# Substitutions in a nanobody against a Paragonimus UPF0506 protein

The target was a UPF0506 domain-containing protein from Paragonimus.

Target sequence: MMTGCVIFWSVLLLLTVKEARADDCKEVGEICDGTVFNRCCGELRCQRTFTSRGTCRQCIANGYLCGTDSHCCSKNCYFFQCRS

Starting nanobody, numbered sequentially along the chain: EVQLLESGGGLVQPGGSLRLSCAASGRTFSLGLMGWFRQAPGKGREFVATIIWIMGITYYGDSVKGRFTISRDNSKNTAYLQMNSLRAEDTAVYYCAAFDKSDSDGPGGVLYNYWGQGTQVTVSS

Backbone model:
């Protein structure tokens, strides 16, 4: 009985998170903020600055906020900004 | 894994000041960013301030610029938010957030990947 509840809670959490992500994730051009609460769908990236919300893109243009090289269209992320 | 512990919230009168602290613990060797977001009742989370950890460069939301100051103590892995000239509209739960560079962006371009539990700041006459 307790084992069944734990399994259901774990599955429910996964389903809830999956459904929320699928329902709430942002498509190309939609507004995002770089947090889990307004995340872009799939491999899309949130093109934004530190102080502004942004829009979901395939890759991040120069001058915008990044976390790793591969996220930038230029493939160069220098101190949290994409650069050529 | 990074764990964030916020402190310093409370009740304050308009025009008053509070200082929030956020101590990062666990494996923090790749800490890239720390910052603050806030959420007022019935609203989404709003960006407040962030600091690029290694360089000390700071950014502020428009609504707090000139009144709030973020700083860090590198030896304690702690960020501070000094909030001056507080107004009623600053009333919110304040969340510390961090980005650990060793945990590359998660799905969907998430940059702030660690969050504290929040501390209440209430500005009321």
């Amino acid at each position: 009985m307790m084992t069944g509840c734990v399994i259901f809670w774990s599955v429910l959490l996964l389903l809830t998170v999956k459904e929320a992500r699928a329902d709430d994730c942002k498509e190309v051009g939609e507004i995002c903020d770089g947090t889990v609460f307004n995340r872009c769908c799939g491999e899309l990236r949130c093109q934004r600055t530190f102080t502004s919300r942004g829009t979901c893109r395939q890759c991040i243009a120069n001058g915008y906020l990044c976390g790793t090289d591969s996220h930038c269209c230029s493939k160069n992320c220098y101190f949290f900004q994409c650069r050529s | 894994e990074v764990q964030l512990l916020e402190s310093g919230g409370g009740l304050v009168q308009p025009g008053g000041s509070l200082r929030l602290s956020c101590a990062a613990s666990g494996r923090t060797f790749s800490l890239g960013l720390m910052g603050w977001f806030r959420q007022a009742p019935g609203k989404g989370r709003e960006f407040v301030a962030t600091i690029i950890w290694i360089m000390g460069i700071t950014y502020y939301g428009d609504s707090v610029k000139g009144r709030f100051t973020i700083s860090r103590d590198n030896s304690k892995n702690t960020a501070y938010l000094q909030m001056n000239s507080l107004r009623a509209e600053d009333t919110a739960v304040y969340y510390c957030a961090a980005f650990d560079k060793s945990d590359s962006d998660g799905p969907g371009g998430v940059l702030y990947n660690y969050w504290g539990q929040g501390t209440q700041v209430t500005v009321s006459s």

Nothing was measured in the laboratory: every structure was computed, and every outcome was judged from the modelled interface.

## G32A/I54F

G32A/I54F was predicted to improve binding over the starting design. In CDR1, Ala32 only grazed target Phe80, as glycine had, while CDR2 position 54 still lacked a steady partner. Farther away, CDR3 gained backbone hydrogen bonds to target Leu44, Arg48 and His71 and gave up some packing. The local contacts did not explain the gain. Both substitutions were carried forward as the best design so far.

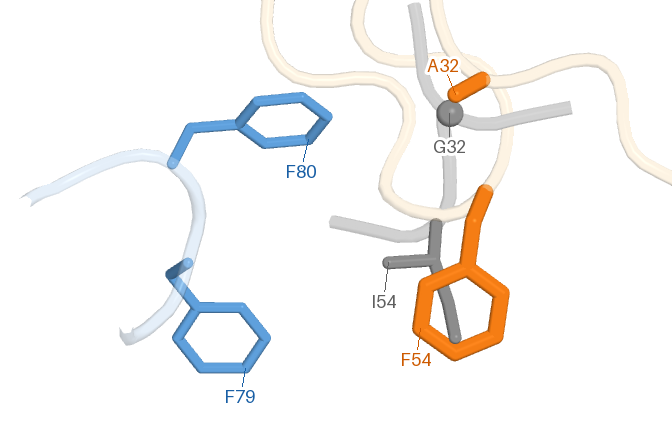
G32A/I54F near target Phe79 and Phe80, with old side chains gray, new ones orange and target residues blue. Dashes in these pictures mark polar contacts in a single prediction; the description keeps to bonds found in a majority of the models.

## M55I/F99A

With M55I/F99A, predicted binding was far weaker. Met55 in CDR2 had rested against target Phe79, and Phe99 in CDR3 against target Phe80. The mutant could not be placed reliably, leaving each substitution's role unresolved.

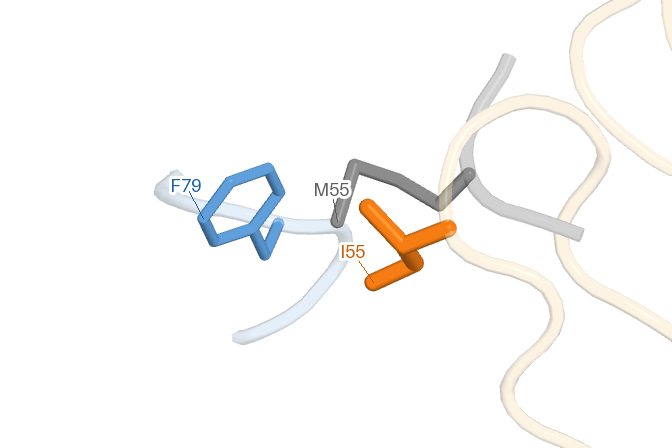
M55I beside target Phe79.

## M55I/L111I

M55I/L111I was predicted to impair binding. Ile55 still met target Phe79, but CDR3 residue 111 moved from target Gly34, Thr35 and Val36 to Leu65 and Cys66. Backbone bonds to target Leu44 and Arg48 disappeared, suggesting that this combination seated CDR3 less well.

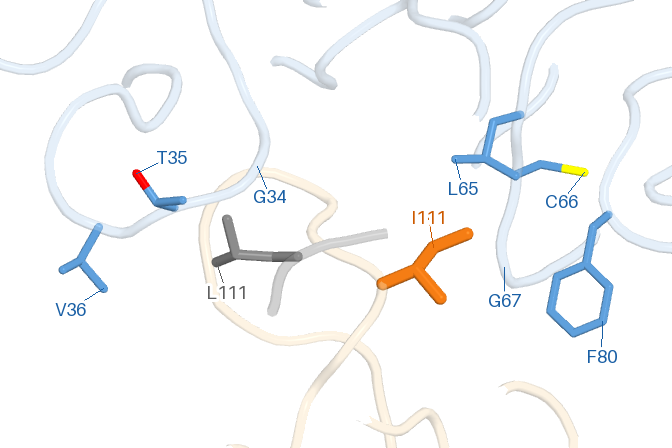
L111I with target Gly34, Thr35, Val36, Leu65 and Cys66.

## S104P/Y112W

The CDR3 pair S104P/Y112W weakened predicted binding. Pro104 lost serine's backbone hydrogen bond to target His71, and Trp112 only brushed target Gly34, whose backbone had bonded to that of Tyr112. Proline's rigidity or tryptophan's bulk may have displaced the loop.

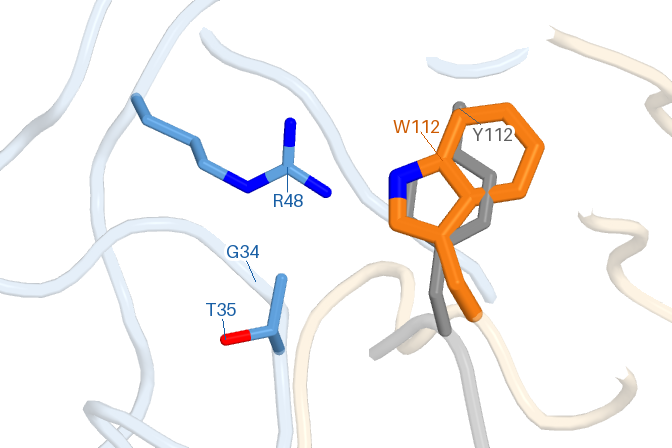
Y112W near target Gly34, Thr35 and Arg48.

## Y59D/D105L

For Y59D/D105L, predicted binding fell sharply, and no dependable pose emerged. Tyr59 in CDR2 had lain against target Phe50 and Thr51, whereas Asp105 in CDR3 had only skimmed target Thr68 and Ser70. A short, charged aspartate probably made a poor neighbour for the phenyl ring.

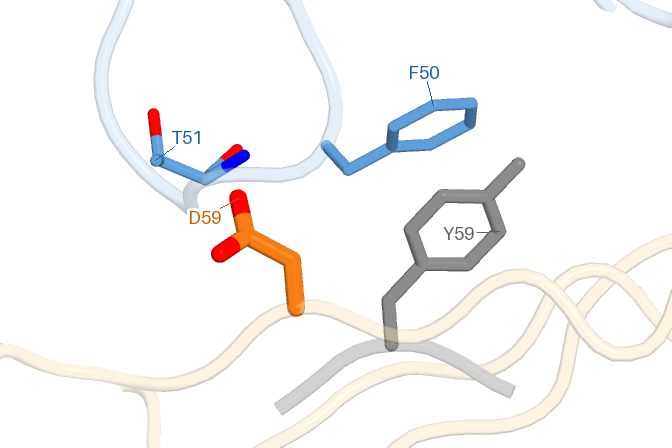
Y59D beside target Phe50 and Thr51.

## V110T/Y112L

V110T/Y112L was predicted to impair binding severely, leaving the pose uncertain. In CDR3, Val110 had contacted target Leu65 and Cys66 while its backbone bonded to target Arg48, and Tyr112 had bonded to target Gly34. Threonine resembles valine in shape, but its hydroxyl may have been costly against a nonpolar patch.

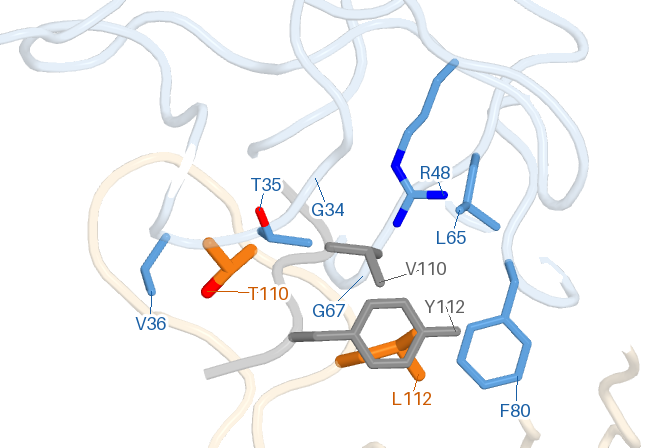
V110T/Y112L with target Gly34, Arg48 and Leu65.

## A32G/M55I

A32G/M55I, which restored the original glycine, gave weaker predicted binding. Residue 32 still grazed target Phe80 and residue 55 still met target Phe79, yet the nanobody shifted. Gly108 switched its backbone bond from target Leu44 to Cys40, and Val110 lost its bond to target Arg48. Keeping local contacts thus did not guarantee the same overall fit.

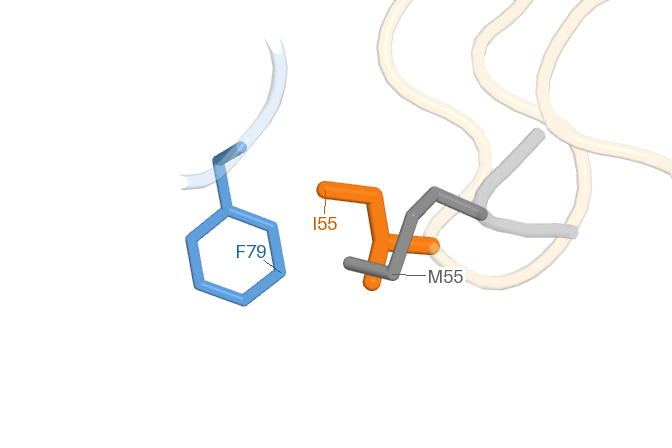
M55I and target Phe79.

## M55S/N113L

After M55S/N113L, predicted binding was much weaker, with no reliable placement. Asn113 in CDR3 had held no steady contact. Serine was probably too short and polar to replace methionine against target Phe79, although Leu113 could also have contributed.

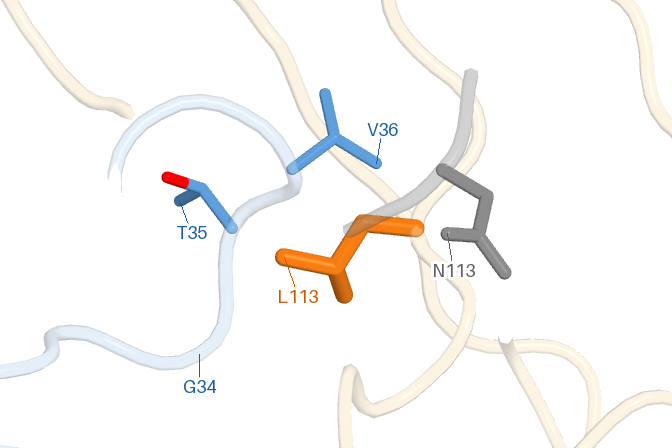
N113L near target Gly34, Thr35 and Val36.

## M55N/L111I

M55N/L111I lowered predicted binding. The polar Asn55 scarcely reached target Phe79, and residue 111 left target Gly34, Thr35 and Val36 for Leu65. Backbone bonds to target Leu44 and Arg48 were again lost. Methionine's long, flexible, nonpolar chain appeared hard to replace.

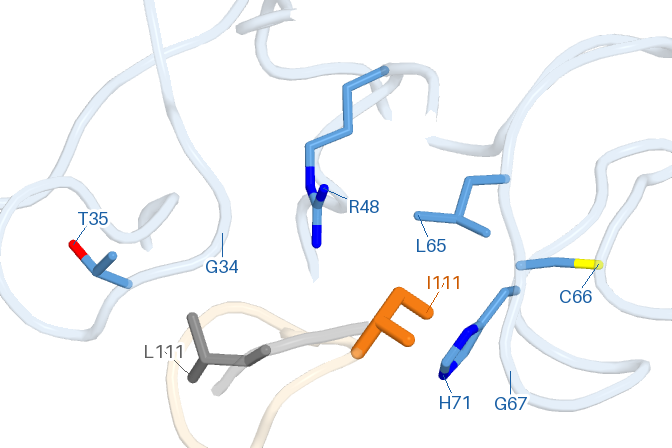
L111I with target Gly34, Thr35 and Leu65.

## S104G/Y112E

S104G/Y112E was predicted to impair binding greatly, and the complex could not be modelled with confidence. The replaced residues had made backbone bonds to target His71 and Gly34, respectively. Such bonds depend on loop shape, which a flexible glycine or a new charge may have disturbed.

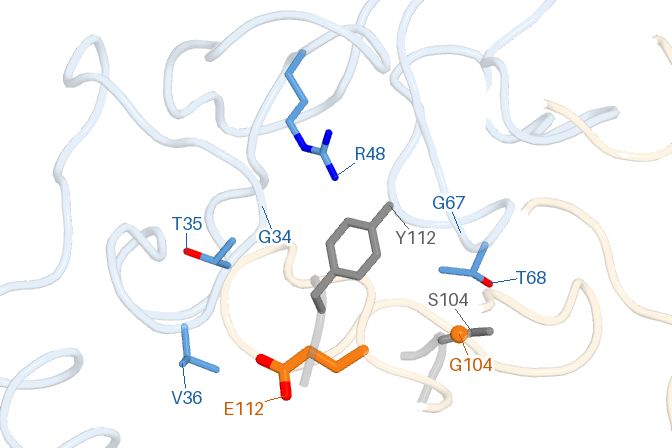
S104G/Y112E near target Gly34, Arg48 and Thr68.

## F99E/V110T

The F99E/V110T mutant had far weaker predicted binding and no trustworthy pose. It put a charge where Phe99 had met target Phe80, and a hydroxyl where Val110 had met target Leu65 and Cys66. Burying polar groups without partners is costly, which plausibly explained the loss.

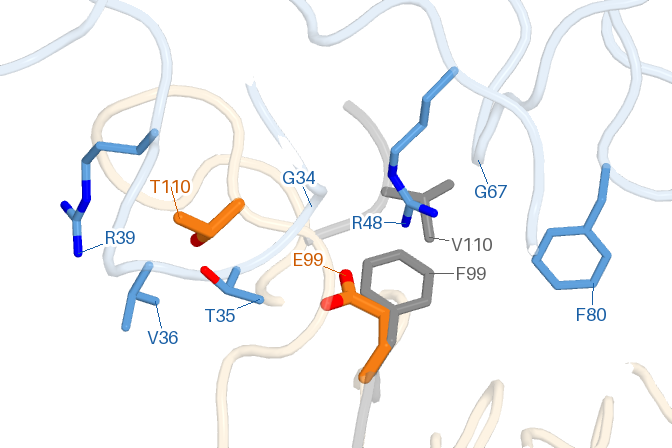
F99E/V110T laid onto the earlier design's pose, near target Val36, Arg48 and Phe80.

## Y59A/S104L

With Y59A/S104L, predicted binding dropped steeply and placement became unreliable. Alanine removed the ring that had covered target Phe50 and Thr51, while leucine added bulk where Ser104 had bonded to target His71. Either could have been responsible.

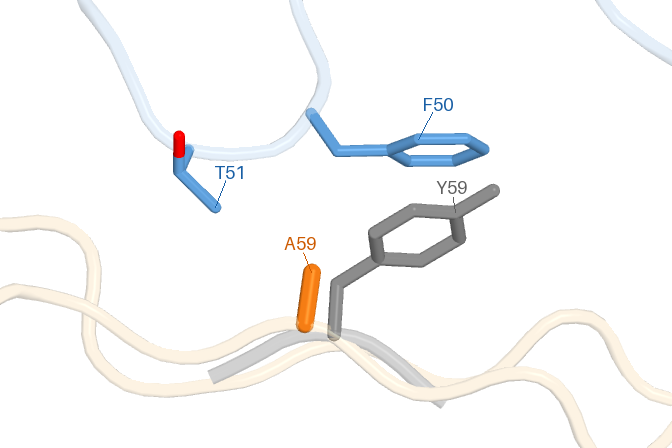
Y59A beside target Phe50 and Thr51.

## L33A/V110L

L33A/V110L made predicted binding far weaker, with no convincing pose. Leu33 in CDR1 had bridged target Phe50 and Phe80, a span probably beyond alanine. The larger Leu110 may also have fitted poorly at valine's site against target Leu65 and Cys66.

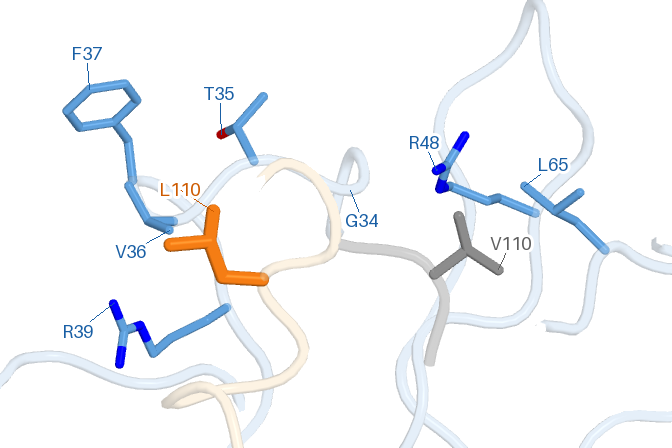
V110L laid onto the earlier design's pose, near target Val36, Arg48 and Leu65.

## Y59R/Y112W

Y59R/Y112W was predicted to impair binding heavily, and its new contacts could not be established. The tyrosines had engaged target Phe50 and Thr51 from position 59, and target Gly34 from position 112. Acidic, small and basic replacements of Tyr59 had now all accompanied large losses, suggesting that its ring mattered.

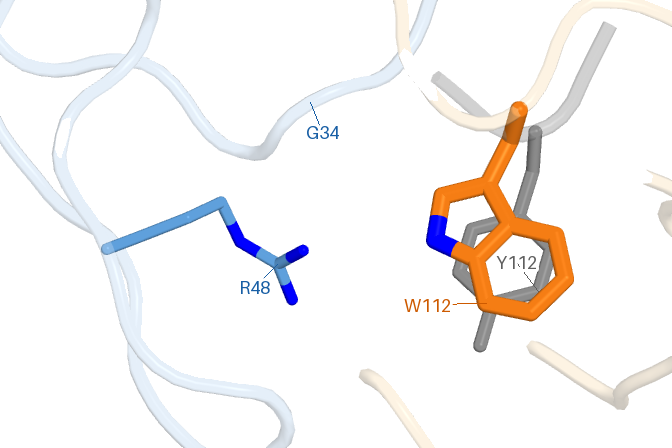
Y112W beside target Gly34 and Arg48.

## S104T/G109N

For S104T/G109N, both in CDR3, predicted binding was weaker. Asn109 pressed against target Arg45 and His71, which glycine had only grazed, but Thr104 lost the backbone bond to that histidine. Bonds to target Leu44 and Arg48 also vanished, and the added packing apparently did not compensate. G32A/I54F remained the best design so far.

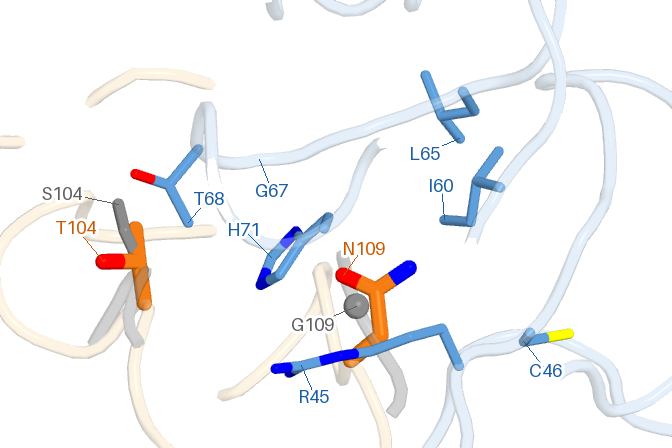
S104T/G109N with target Arg45, Thr68 and His71.

## F99A/L111I

F99A/L111I made predicted binding far stronger. Ala99 gave up the contact with target Phe80, and Ile111 kept target Gly34 while releasing Thr35 and Val36. Elsewhere, Ile57 gained packing against target Phe79 and Asp105 against target Thr68. Gly106 replaced Ser104 as the backbone partner of target His71, and the bond to target Leu44 was lost.

Removing the bulky ring and changing the branching at position 111 may have let CDR3 settle better. Each substitution had fared poorly alongside a Met55 replacement, and neither was tested alone, so the credit belonged to the pair. This mutant became the best design so far.

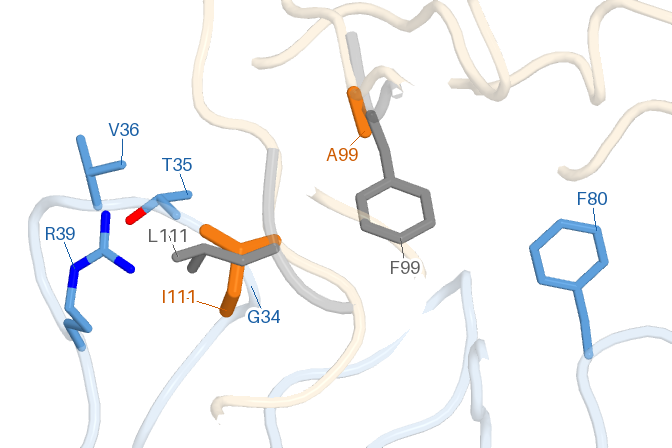
F99A/L111I with target Gly34, Thr35, Val36 and Phe80.

## S104P/V110E

On this new background, S104P/V110E gave much weaker predicted binding and no dependable pose. Ser104 had only light contact with target Gly67, Thr68 and His71, but proline could still have distorted the loop. Glutamate's charge probably clashed with the nonpolar character of valine's site on target Leu65 and Cys66.

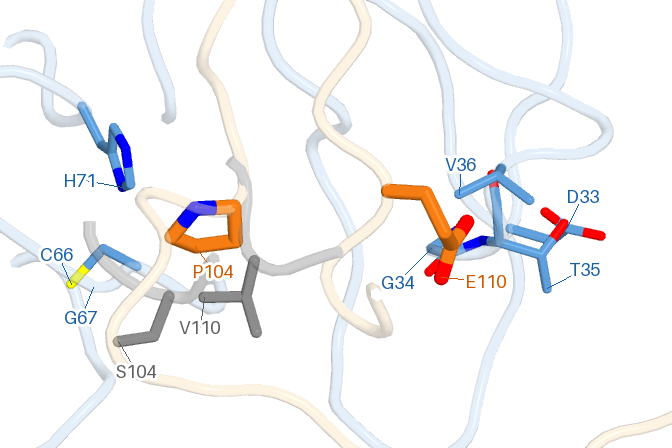
S104P/V110E laid onto the earlier design's pose, near target Gly34, Cys66 and His71.

## S104P/V110L

S104P/V110L was predicted to impair binding severely. Leu110 kept valine's contacts and also reached target Gly67 and Phe80, while Pro104 remained peripheral. However, residues 105 to 107 lost their packing on target Thr68 and their backbone bonds to target His71 and Arg45. Extra hydrophobic contact seemingly could not offset a disturbed loop.

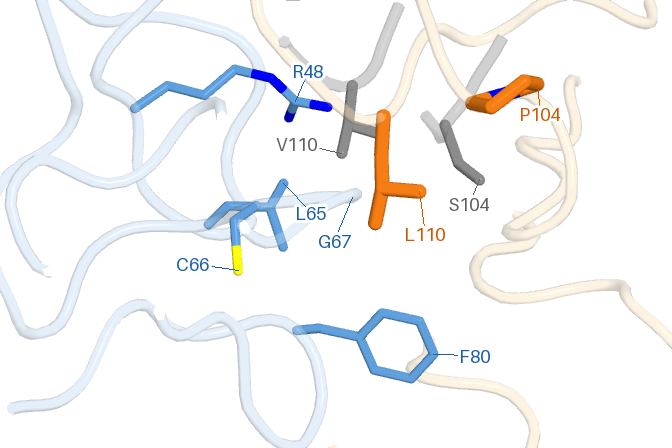
S104P/V110L with target Arg48, Leu65, Cys66, Gly67 and Phe80.

## D105R/G108Y

With D105R/G108Y, predicted binding was weaker. Arg105 lay against target Thr68 as aspartate had, but Tyr108 exchanged glycine's backbone bond with target Cys46 for contact with target Gly42. That bond may have required a backbone geometry easiest for glycine.

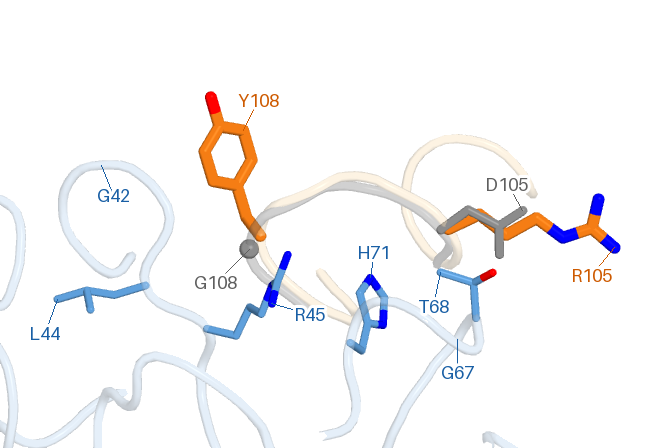
D105R/G108Y near target Gly42, Arg45 and Thr68.

## G32A/I54F/F99A/L111I

The best design overall carried G32A/I54F/F99A/L111I. Its predicted binding was far stronger than the starting nanobody's, although its interface was modelled with only moderate confidence.

Final sequence: EVQLLESGGGLVQPGGSLRLSCAASGRTFSLALMGWFRQAPGKGREFVATIIWFMGITYYGDSVKGRFTISRDNSKNTAYLQMNSLRAEDTAVYYCAAADKSDSDGPGGVIYNYWGQGTQVTVSS

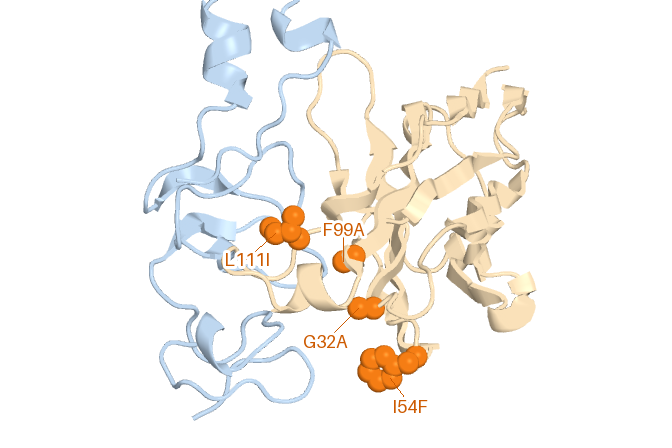
The final complex, with the target pale blue, the binder pale orange and side chains that differ from the start as orange spheres.

The predictions favored nonpolar and aromatic cover for the target's phenylalanines. Binder Leu33, Phe47, Thr50, Ile52 and Tyr59 surrounded target Phe50, with Leu33 and Ile52 also reaching target Phe80, while binder Met55 and Ile57 met target Phe79. The binder's framework residues Phe37, Arg45 and Trp115 covered target Thr35 and Phe37.

In CDR3, they favored a loop shaped for backbone hydrogen bonds, linking binder Gly106, Pro107, Gly108, Val110 and Tyr112 to target His71, Arg45, Cys46, Arg48 and Gly34, respectively. This went with a compact, nonpolar valine at 110 and a small alanine at 99 paired with isoleucine at 111.

Because substitutions came in pairs, single-position preferences remained inferences. Within that limit, the predictions favored keeping Met55, Ser104 and the tyrosines at 59 and 112, and avoiding a shortened Leu33, side chains at glycines 108 and 109, and polarity, charge or extra bulk at position 110.